# An Antibody Fv Against a Bacterial Pathogenicity Locus Protein

Target, the bacterial Pathogenicity locus protein: MLQKEKNRTGDLQKIPGVGANMEQYLQNIGIHCIADLKGKDPEELYHLDCLKKGFQEDRCVLYVFRCAVYFAEHEQHENG

Starting Fv, with VH and VL each numbered sequentially: VH: EVQLVQSGAEVKKPGASVKVSCKASGYTFTDHVIYWVRQAPGQGLEWIGEIEPMFGMTNFNEKFKSRATLTVDTSTSTAYLELSSLRSEDTAVYYCARDGSEDYWGQGTLVTVSS VL: DIQMTQSPSSLSASVGDRVTITCKASQNVYLSGAWFQQKPGKAPKGLIRSATSLESGVPSRFSGSGSGTDFTLTISSLQPEDFATYYCQQGLSLSMTFGQGTKVEIK

A model of the two together, with the target as the first chain:
Amino acid sequence: MLQKEKNRTGDLQKIPGVGANMEQYLQNIGIHCIADLKGKDPEELYHLDCLKKGFQEDRCVLYVFRCAVYFAEHEQHENG
Amino acid sequence: EVQLVQSGAEVKKPGASVKVSCKASGYTFTDHVIYWVRQAPGQGLEWIGEIEPMFGMTNFNEKFKSRATLTVDTSTSTAYLELSSLRSEDTAVYYCARDGSEDYWGQGTLVTVSS
Amino acid sequence: DIQMTQSPSSLSASVGDRVTITCKASQNVYLSGAWFQQKPGKAPKGLIRSATSLESGVPSRFSGSGSGTDFTLTISSLQPEDFATYYCQQGLSLSMTFGQGTKVEIK
Repeated sequence: MLQKEKNRTGDLQKIPGVGANMEQYLQNIGIHCIADLKGKDPEELYHLDCLKKGFQEDRCVLYVFRCAVYFAEHEQHENG
Repeated sequence: EVQLVQSGAEVKKPGASVKVSCKASGYTFTDHVIYWVRQAPGQGLEWIGEIEPMFGMTNFNEKFKSRATLTVDTSTSTAYLELSSLRSEDTAVYYCARDGSEDYWGQGTLVTVSS
Repeated sequence: DIQMTQSPSSLSASVGDRVTITCKASQNVYLSGAWFQQKPGKAPKGLIRSATSLESGVPSRFSGSGSGTDFTLTISSLQPEDFATYYCQQGLSLSMTFGQGTKVEIK
């Protein structure tokens, strides 16, 4: 029986620059929702992603992680 | 056929500014970081800084942070390095390069700073 | 900043020689060591990324090894076109850095 991967229709992919691939990168290093990004160091997230993959990621990934942490820490999700 | 084509050589006096362009083609400009490296005559490679074109985010070598400005124009797929308050030790070939699984470099731009 | 220190600063070798260049990072950069080749009057050209991965079009006589703080570039049998300056580089930190270079000259 084929089971489709659950579509994550908004949480991590609400972040600018985070599509399905970037969502997968974040999930692989233990980030499953926007709240998980609060207080994280983007450079450390980049290091973990490189370690999990066994090669150096393109540096653009580092900048997406910087944006993602900023978004999580400045998102007004309680205000709407 | 990724290409980075830089602007031509410049001669400047101490205290002036220079702006070097780097026009990219053959790939999606906003998908890759552009970084800048210089090489003084007979010397090694010195990283100046980089810019991520999607967000306009930058990082700089501390040595250059107060004098260097990096910008992009996504409509023309062009990156720019501006270096102000030039000194004779800023005489070098300036390169732009695209970060990625394969690297690509511009041809270099000689900037000569002399009285 | 992460300092990259190359050894030796220069070397003389003959065609066919095995050449080894080393690079030491001032702190752990995991697998993020890279190697570049530069010929006079030309832009640098990438050879090795992620410590061991040859870039496209790079001859198999080039190899990279190491991780953490210690990285090595090896040319198994030096060819005339390999006389150049070689740089190691780390791209893990926000501030990318290069080693000081190693000039490989004809003996």

All structures here, and all judgments of how a swap affects binding, are computed rather than measured.

## 1. VH G100D/VL L92E

Owing to VH G100D/VL L92E, the complex is predicted to weaken greatly. VH G100 only grazes target D58, and aspartate puts a like charge beside it. VL L92 rests against target Y46 and H47, packing that glutamate gives up, while VL L94 loses its backbone hydrogen bond to target R59. Repulsion and lost packing may both contribute.

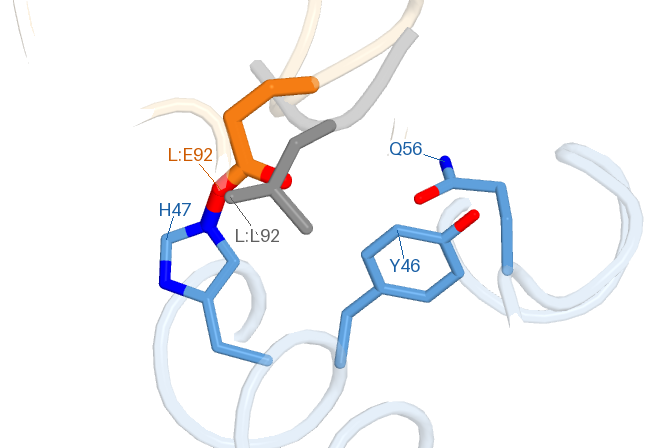
VL L92E near target Y46, H47 and Q56, with the old side chain gray, the new one orange and target residues blue. The close-ups each come from a single predicted structure, whose polar contacts are dashed; the text goes by what most predictions agree on, which may be fewer bonds.

## 2. VH G100S/VL M96L

The computed verdict on VH G100S/VL M96L is an impaired binder. VH S100 skims target D58 as glycine does, and VL L96 meets target R59 as methionine does. The contacts do not explain the decline, and the starting Fv remains the parent sequence.

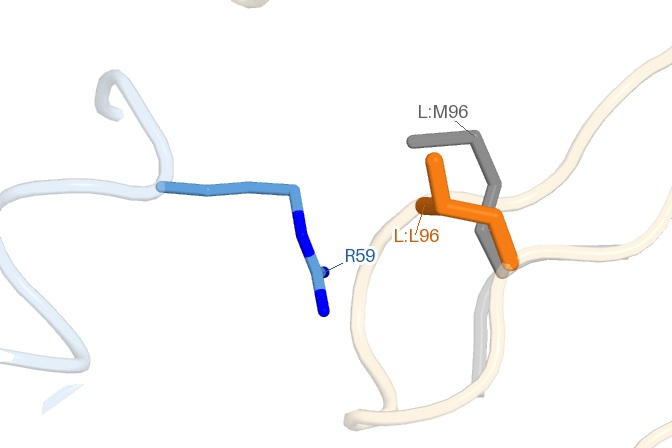
VL M96L beside target R59.

## 3. VH D103Y/VL S32I

VH D103Y/VL S32I yields a design expected to grip the target more firmly than the parent sequence. VL S32 packs against target Q56, whereas the larger, nonpolar isoleucine also reaches C50. VH Y103 brushes target Q56, where aspartate has no lasting contact. VL R49 gains packing on that glutamine, although VL G91 loses its hydrogen bond to it. Added burial plausibly helps, but neither swap is isolated. Both carry forward.

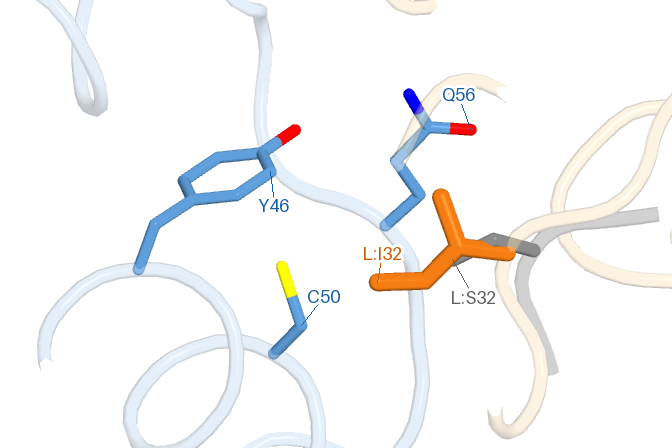
VL S32I with target Y46, C50 and Q56.

## 4. VH D99A/G100Y

Grafting VH D99A/G100Y onto the parent sequence greatly loosens its modelled grip. Despite the like charge of nearby target D58, VH D99 packs against target R59 and hydrogen-bonds to its backbone. Alanine does neither. VH Y100 leans on target D58, but VH S101 loses its backbone bond to that residue. The new packing seems a poor trade for these polar links.

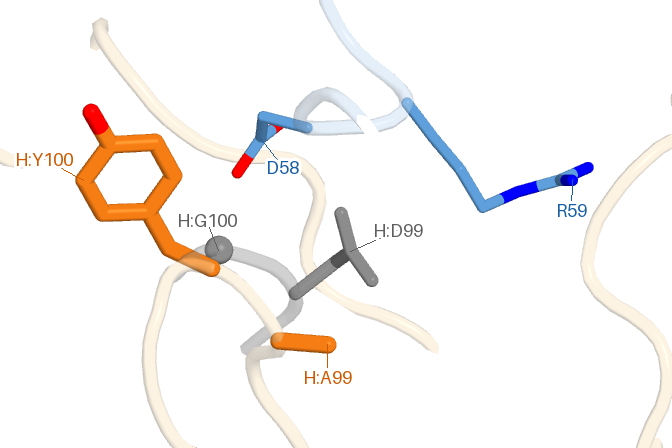
VH D99A/G100Y beside target D58 and R59.

## 5. VH F55L/VL G33L

For VH F55L/VL G33L, predicted binding is higher. VH F55 lies against target P16 and G17; leucine keeps P16 and engages V64 and C67, while VH M54 takes over G17. A branched aliphatic side chain may fit this nonpolar patch better than a ring. VL L33 makes only a glancing new contact with target Q56, though it could act indirectly. Both swaps join the parent sequence.

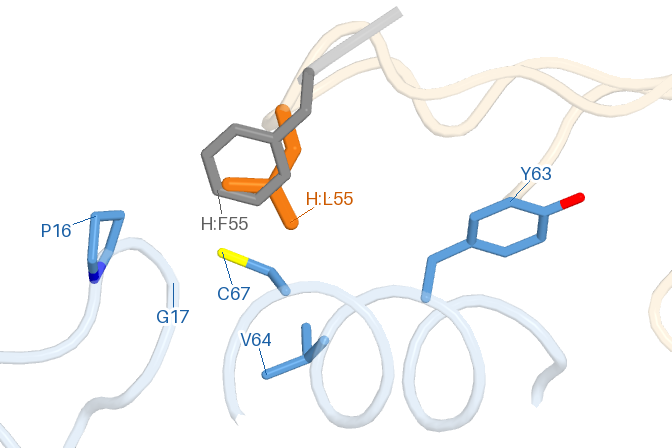
VH F55L among target P16, G17, Y63, V64 and C67.

## 6. VH G100K/VL L31Q

VH G100K/VL L31Q, applied to the parent sequence, yields a much looser binder in the prediction. VH K100 packs against target D58, an apparently favorable pairing of charges. However, VL L31 covers the target loop at G54, F55 and Q56, and glutamine exchanges this for faint contact with H47, C50 and L51. Either swap could be responsible.

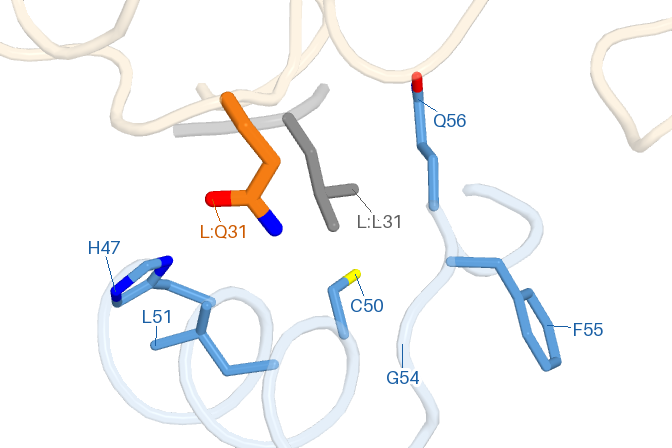
VL L31Q with target H47, C50, L51 and G54 to Q56.

## 7. VH G100L

Owing to VH G100L alone, the modelled complex weakens sharply. Leucine finds no stable partner, losing even glycine's light touch on target D58. Farther away, VH L55 leaves target P16, VH M57 leaves target C67, and VH T58 loses its backbone bond to target R66. Glycine's small size or backbone freedom probably lets CDR-H3 seat the whole Fv.

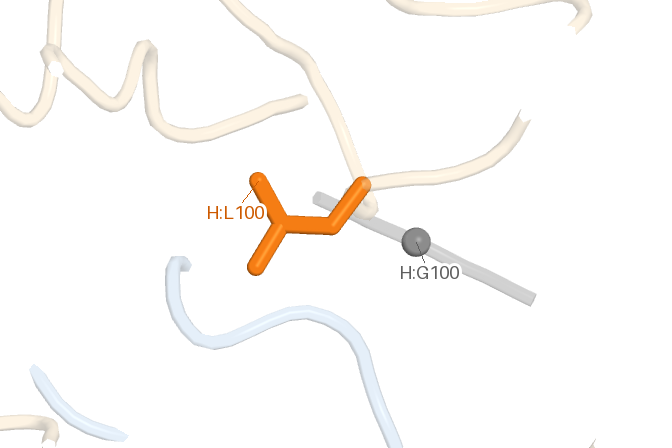
VH G100L, with the old binder laid onto the new pose and no target residue near enough to draw.

## 8. VH M57E/G100S

For the VH M57E/G100S design, the computed verdict is a severely impaired binder. VH M57 spans target Y63, R66 and C67. Glutamate keeps Y63 and forms a salt bridge with R66, but gives up C67. VH S100, like glycine, hardly meets target D58. The salt bridge apparently cannot repay the loss of methionine, glycine or both.

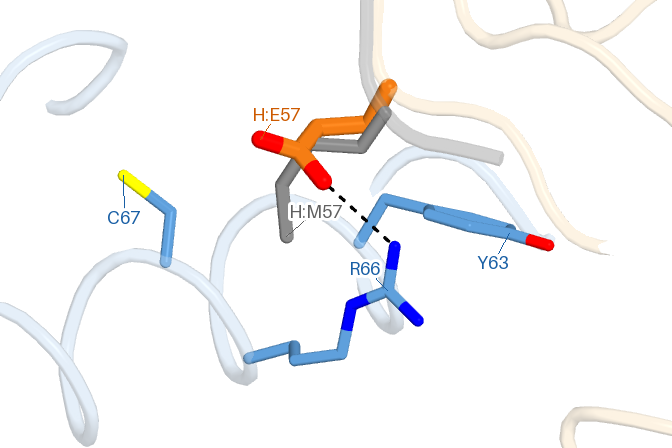
VH M57E beside target Y63, R66 and C67.

## 9. VH V33I

VH V33I yields a design predicted to grip far less firmly than the parent sequence. Both side chains sit against target R59, C60 and Y63. Yet VH E50 stops packing on target R59, VH L55 leaves target P16, and VH S101 loses its bond to target D58. The site seems so snug that an extra methylene displaces other contacts.

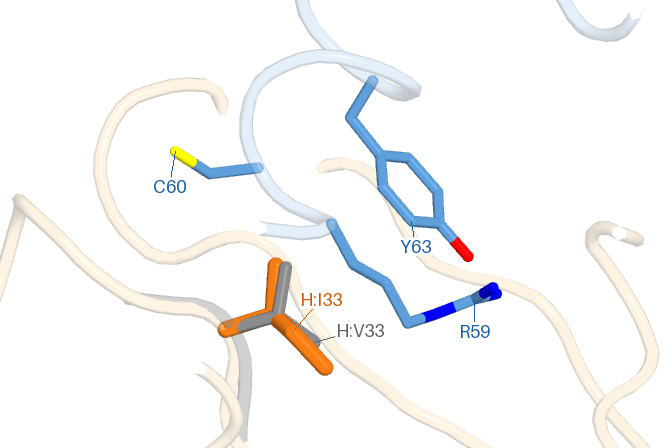
VH V33I among target R59, C60 and Y63.

## 10. VL L31N

Grafting VL L31N onto the parent sequence loosens its predicted grip. Leucine's packing across target G54, F55 and Q56 shrinks to a marginal contact with G54. Neighboring VL Y30 and I32 also let go of target L51 and H47, respectively. Together with the glutamine in design 6, this suggests that the target loop prefers a nonpolar cover to an amide.

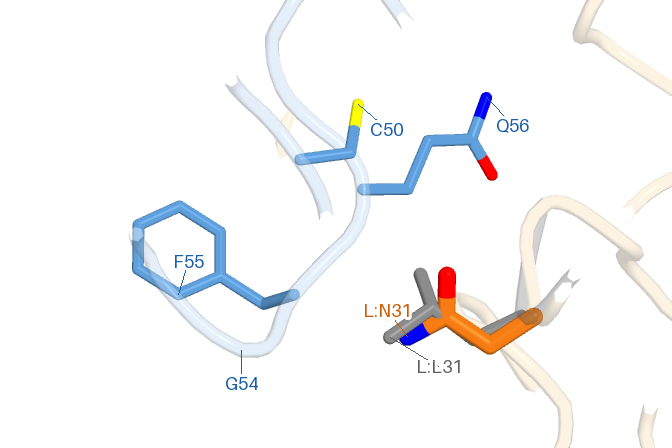
VL L31N with target C50, G54, F55 and Q56.

## 11. VH D99L/VL G91Y

For VH D99L/VL G91Y, computed binding is far lower. The complex cannot be modelled reliably, so the new contacts are unknown. In the parent sequence, VH D99 and the backbone of VL G91 both hydrogen-bond to target R59. Leucine's side chain cannot form such a bond, and tyrosine may crowd the site.

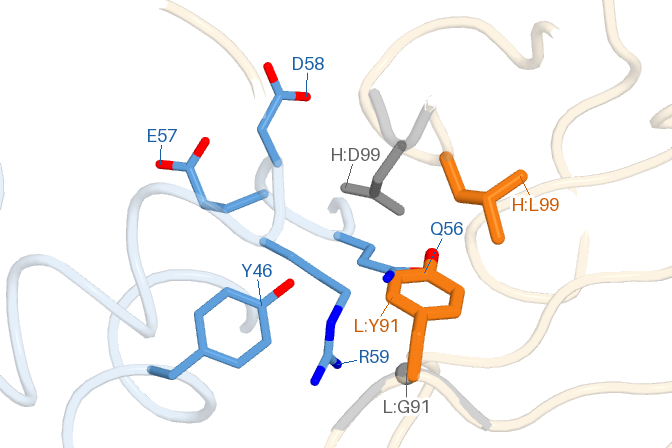
VH D99L/VL G91Y laid onto the earlier design's pose, with target Y46 and Q56 to R59.

## 12. VH L55V/VL S50D

Applying VH L55V/VL S50D yields a much looser predicted binder, again without a trustworthy pose. Valine may be too short to replace VH L55 against target P16, V64 and C67. VL S50 touches target F55 and hydrogen-bonds to the Q56 backbone, a setting that may suit a neutral hydroxyl better than a carboxylate.

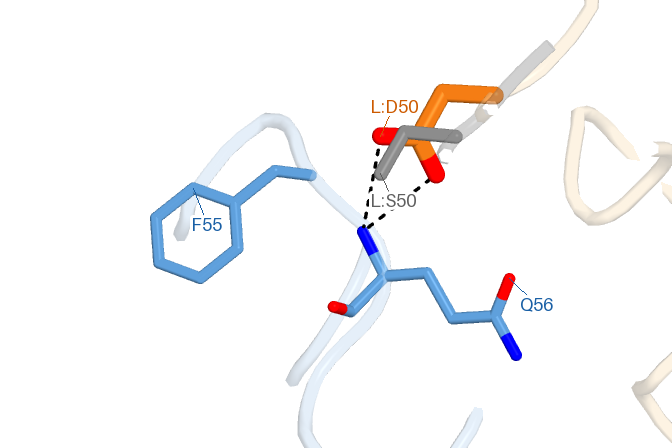
VL S50D beside target F55 and Q56.

## 13. VH E50Q/E52F

Owing to VH E50Q/E52F, the complex is expected to weaken greatly. VH Q50 keeps glutamate's hydrogen bond to target Y63 but loses the salt bridge and packing with R59. VH F52 contacts target C60 and Y63, as glutamate does. Nearby, VH N59 gains hydrogen bonds to target Y63 and R66, while VH T58 loses its own to R66. The missing salt bridge is a likely cause, though this design alone cannot separate the swaps.

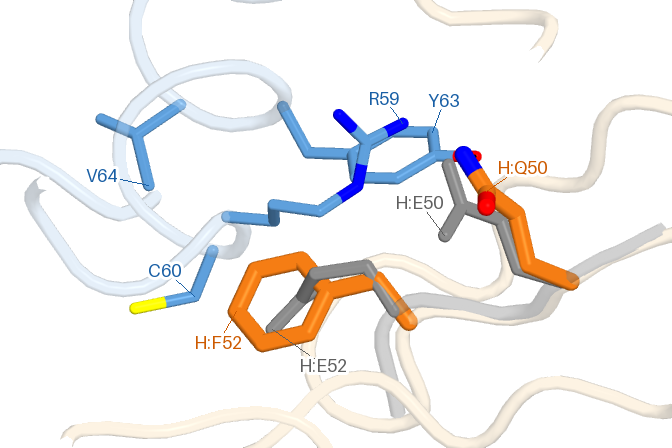
VH E50Q/E52F with target R59, C60, Y63 and V64.

## 14. VL I32V/L94Y

The predicted verdict on VL I32V/L94Y is an impaired binder. VL V32 retains target C50 and Q56 but lacks isoleucine's reach to Y46 and H47. VL Y94 preserves the backbone bonds to target E43 and R59, while trading packing on Y63 for E43. Reduced coverage of the target's helices may explain the decline, through either swap.

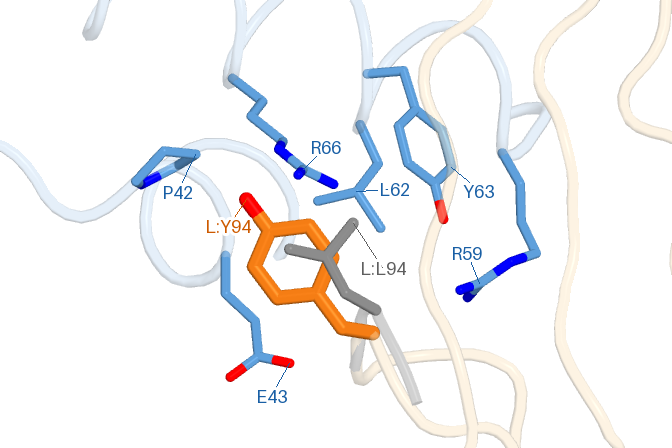
VL L94Y among target E43, R59, L62, Y63 and R66.

## 15. VL G91S/S93Y

VL G91S/S93Y yields a design modelled to grip less firmly than the parent sequence. Both positions keep their backbone bonds to target R59. Serine adds a hydrogen bond to target Q56, and tyrosine adds packing on E43. Meanwhile VL L31 leaves target G54 and VL I32 leaves target Y46, so gains in CDR-L3 may come at the expense of CDR-L1.

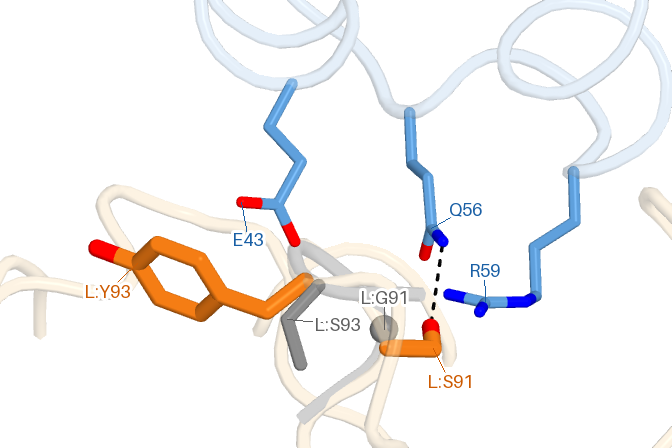
VL G91S/S93Y beside target E43, Q56 and R59.

## 16. VH E52F

Grafting VH E52F alone onto the parent sequence improves its predicted grip, and the swap is kept. The partners remain target C60 and Y63, while VH M54 loses contact with target G17. An aromatic ring probably suits cysteine and tyrosine better than a carboxylate, which is costly to strip of water. This also points to VH E50Q as the harmful swap in design 13.

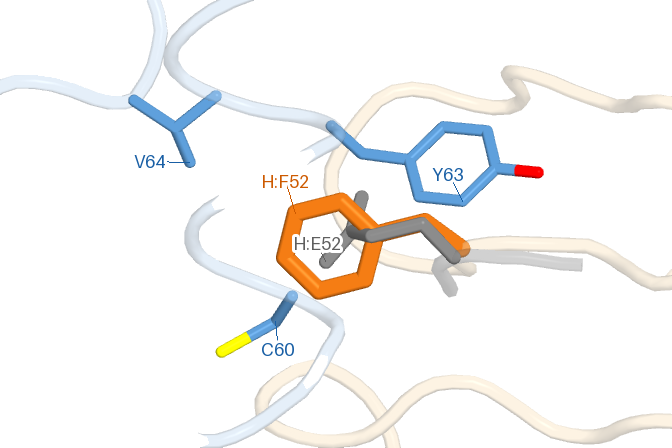
VH E52F with target C60, Y63 and V64.

## 17. VH M57I/D99H

For VH M57I/D99H, predicted binding is far lower. VH I57 holds target Y63 but lacks methionine's reach to R66 and C67. VH H99 engages target Q56 and D58 in place of R59. VH H32 and G100 gain hydrogen bonds to target D58 as VH S101 loses its own. These new links apparently cannot replace those surrendered.

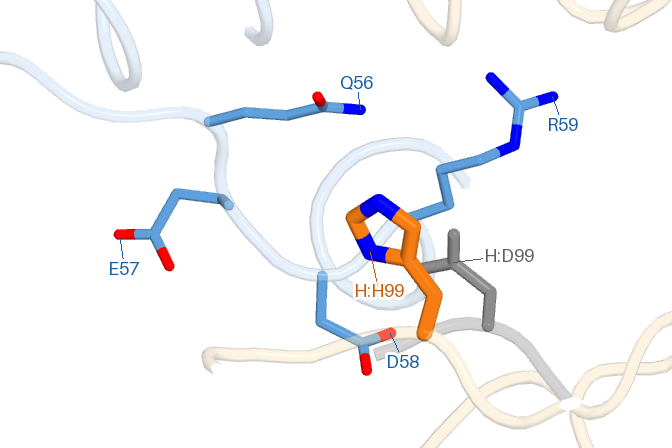
VH D99H beside target Q56, E57, D58 and R59.

## The resulting Fv

Design 16 is the best overall, with far better predicted binding than the starting Fv. It carries VH E52F/F55L/D103Y and VL S32I/G33L.

Final sequence: VH: EVQLVQSGAEVKKPGASVKVSCKASGYTFTDHVIYWVRQAPGQGLEWIGEIFPMLGMTNFNEKFKSRATLTVDTSTSTAYLELSSLRSEDTAVYYCARDGSEYYWGQGTLVTVSS VL: DIQMTQSPSSLSASVGDRVTITCKASQNVYLILAWFQQKPGKAPKGLIRSATSLESGVPSRFSGSGSGTDFTLTISSLQPEDFATYYCQQGLSLSMTFGQGTKVEIK

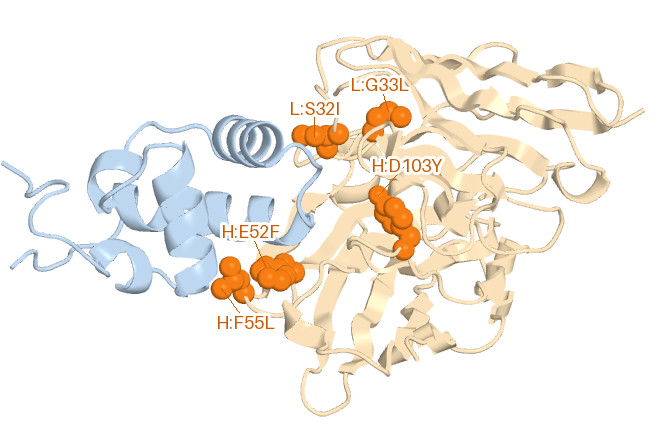
The whole final complex, with the target pale blue, the binder pale orange and side chains that differ from the start as orange spheres.

## What the target wants from a binder

The predictions favor a polar cradle for target R59, formed by a salt bridge from VH E50, a hydrogen bond from VH D99, and backbone bonds from VL G91, S93 and L94. Nearby, they favor compact residues: valine at VH 33 and glycine at VH 100. Every design replacing that glycine fares worse, although only leucine is tested alone.

Around this center, they favor well-fitted nonpolar side chains. VH F52, L55 and M57 cover the target helix from C60 to C67, along with P16. VL L31 and I32 cover the target's F55 and Q56 loop and the helix bearing Y46, H47 and C50. The evidence is most direct for VH 52 and VL 31, since the others change only in pairs.

The predictions argue against neutralizing VH E50, enlarging VH V33 or G100, placing an amide at VL 31 and, from paired swaps only, replacing VH D99. A new salt bridge or hydrogen bond is no assurance of better predicted binding when established contacts are lost in exchange.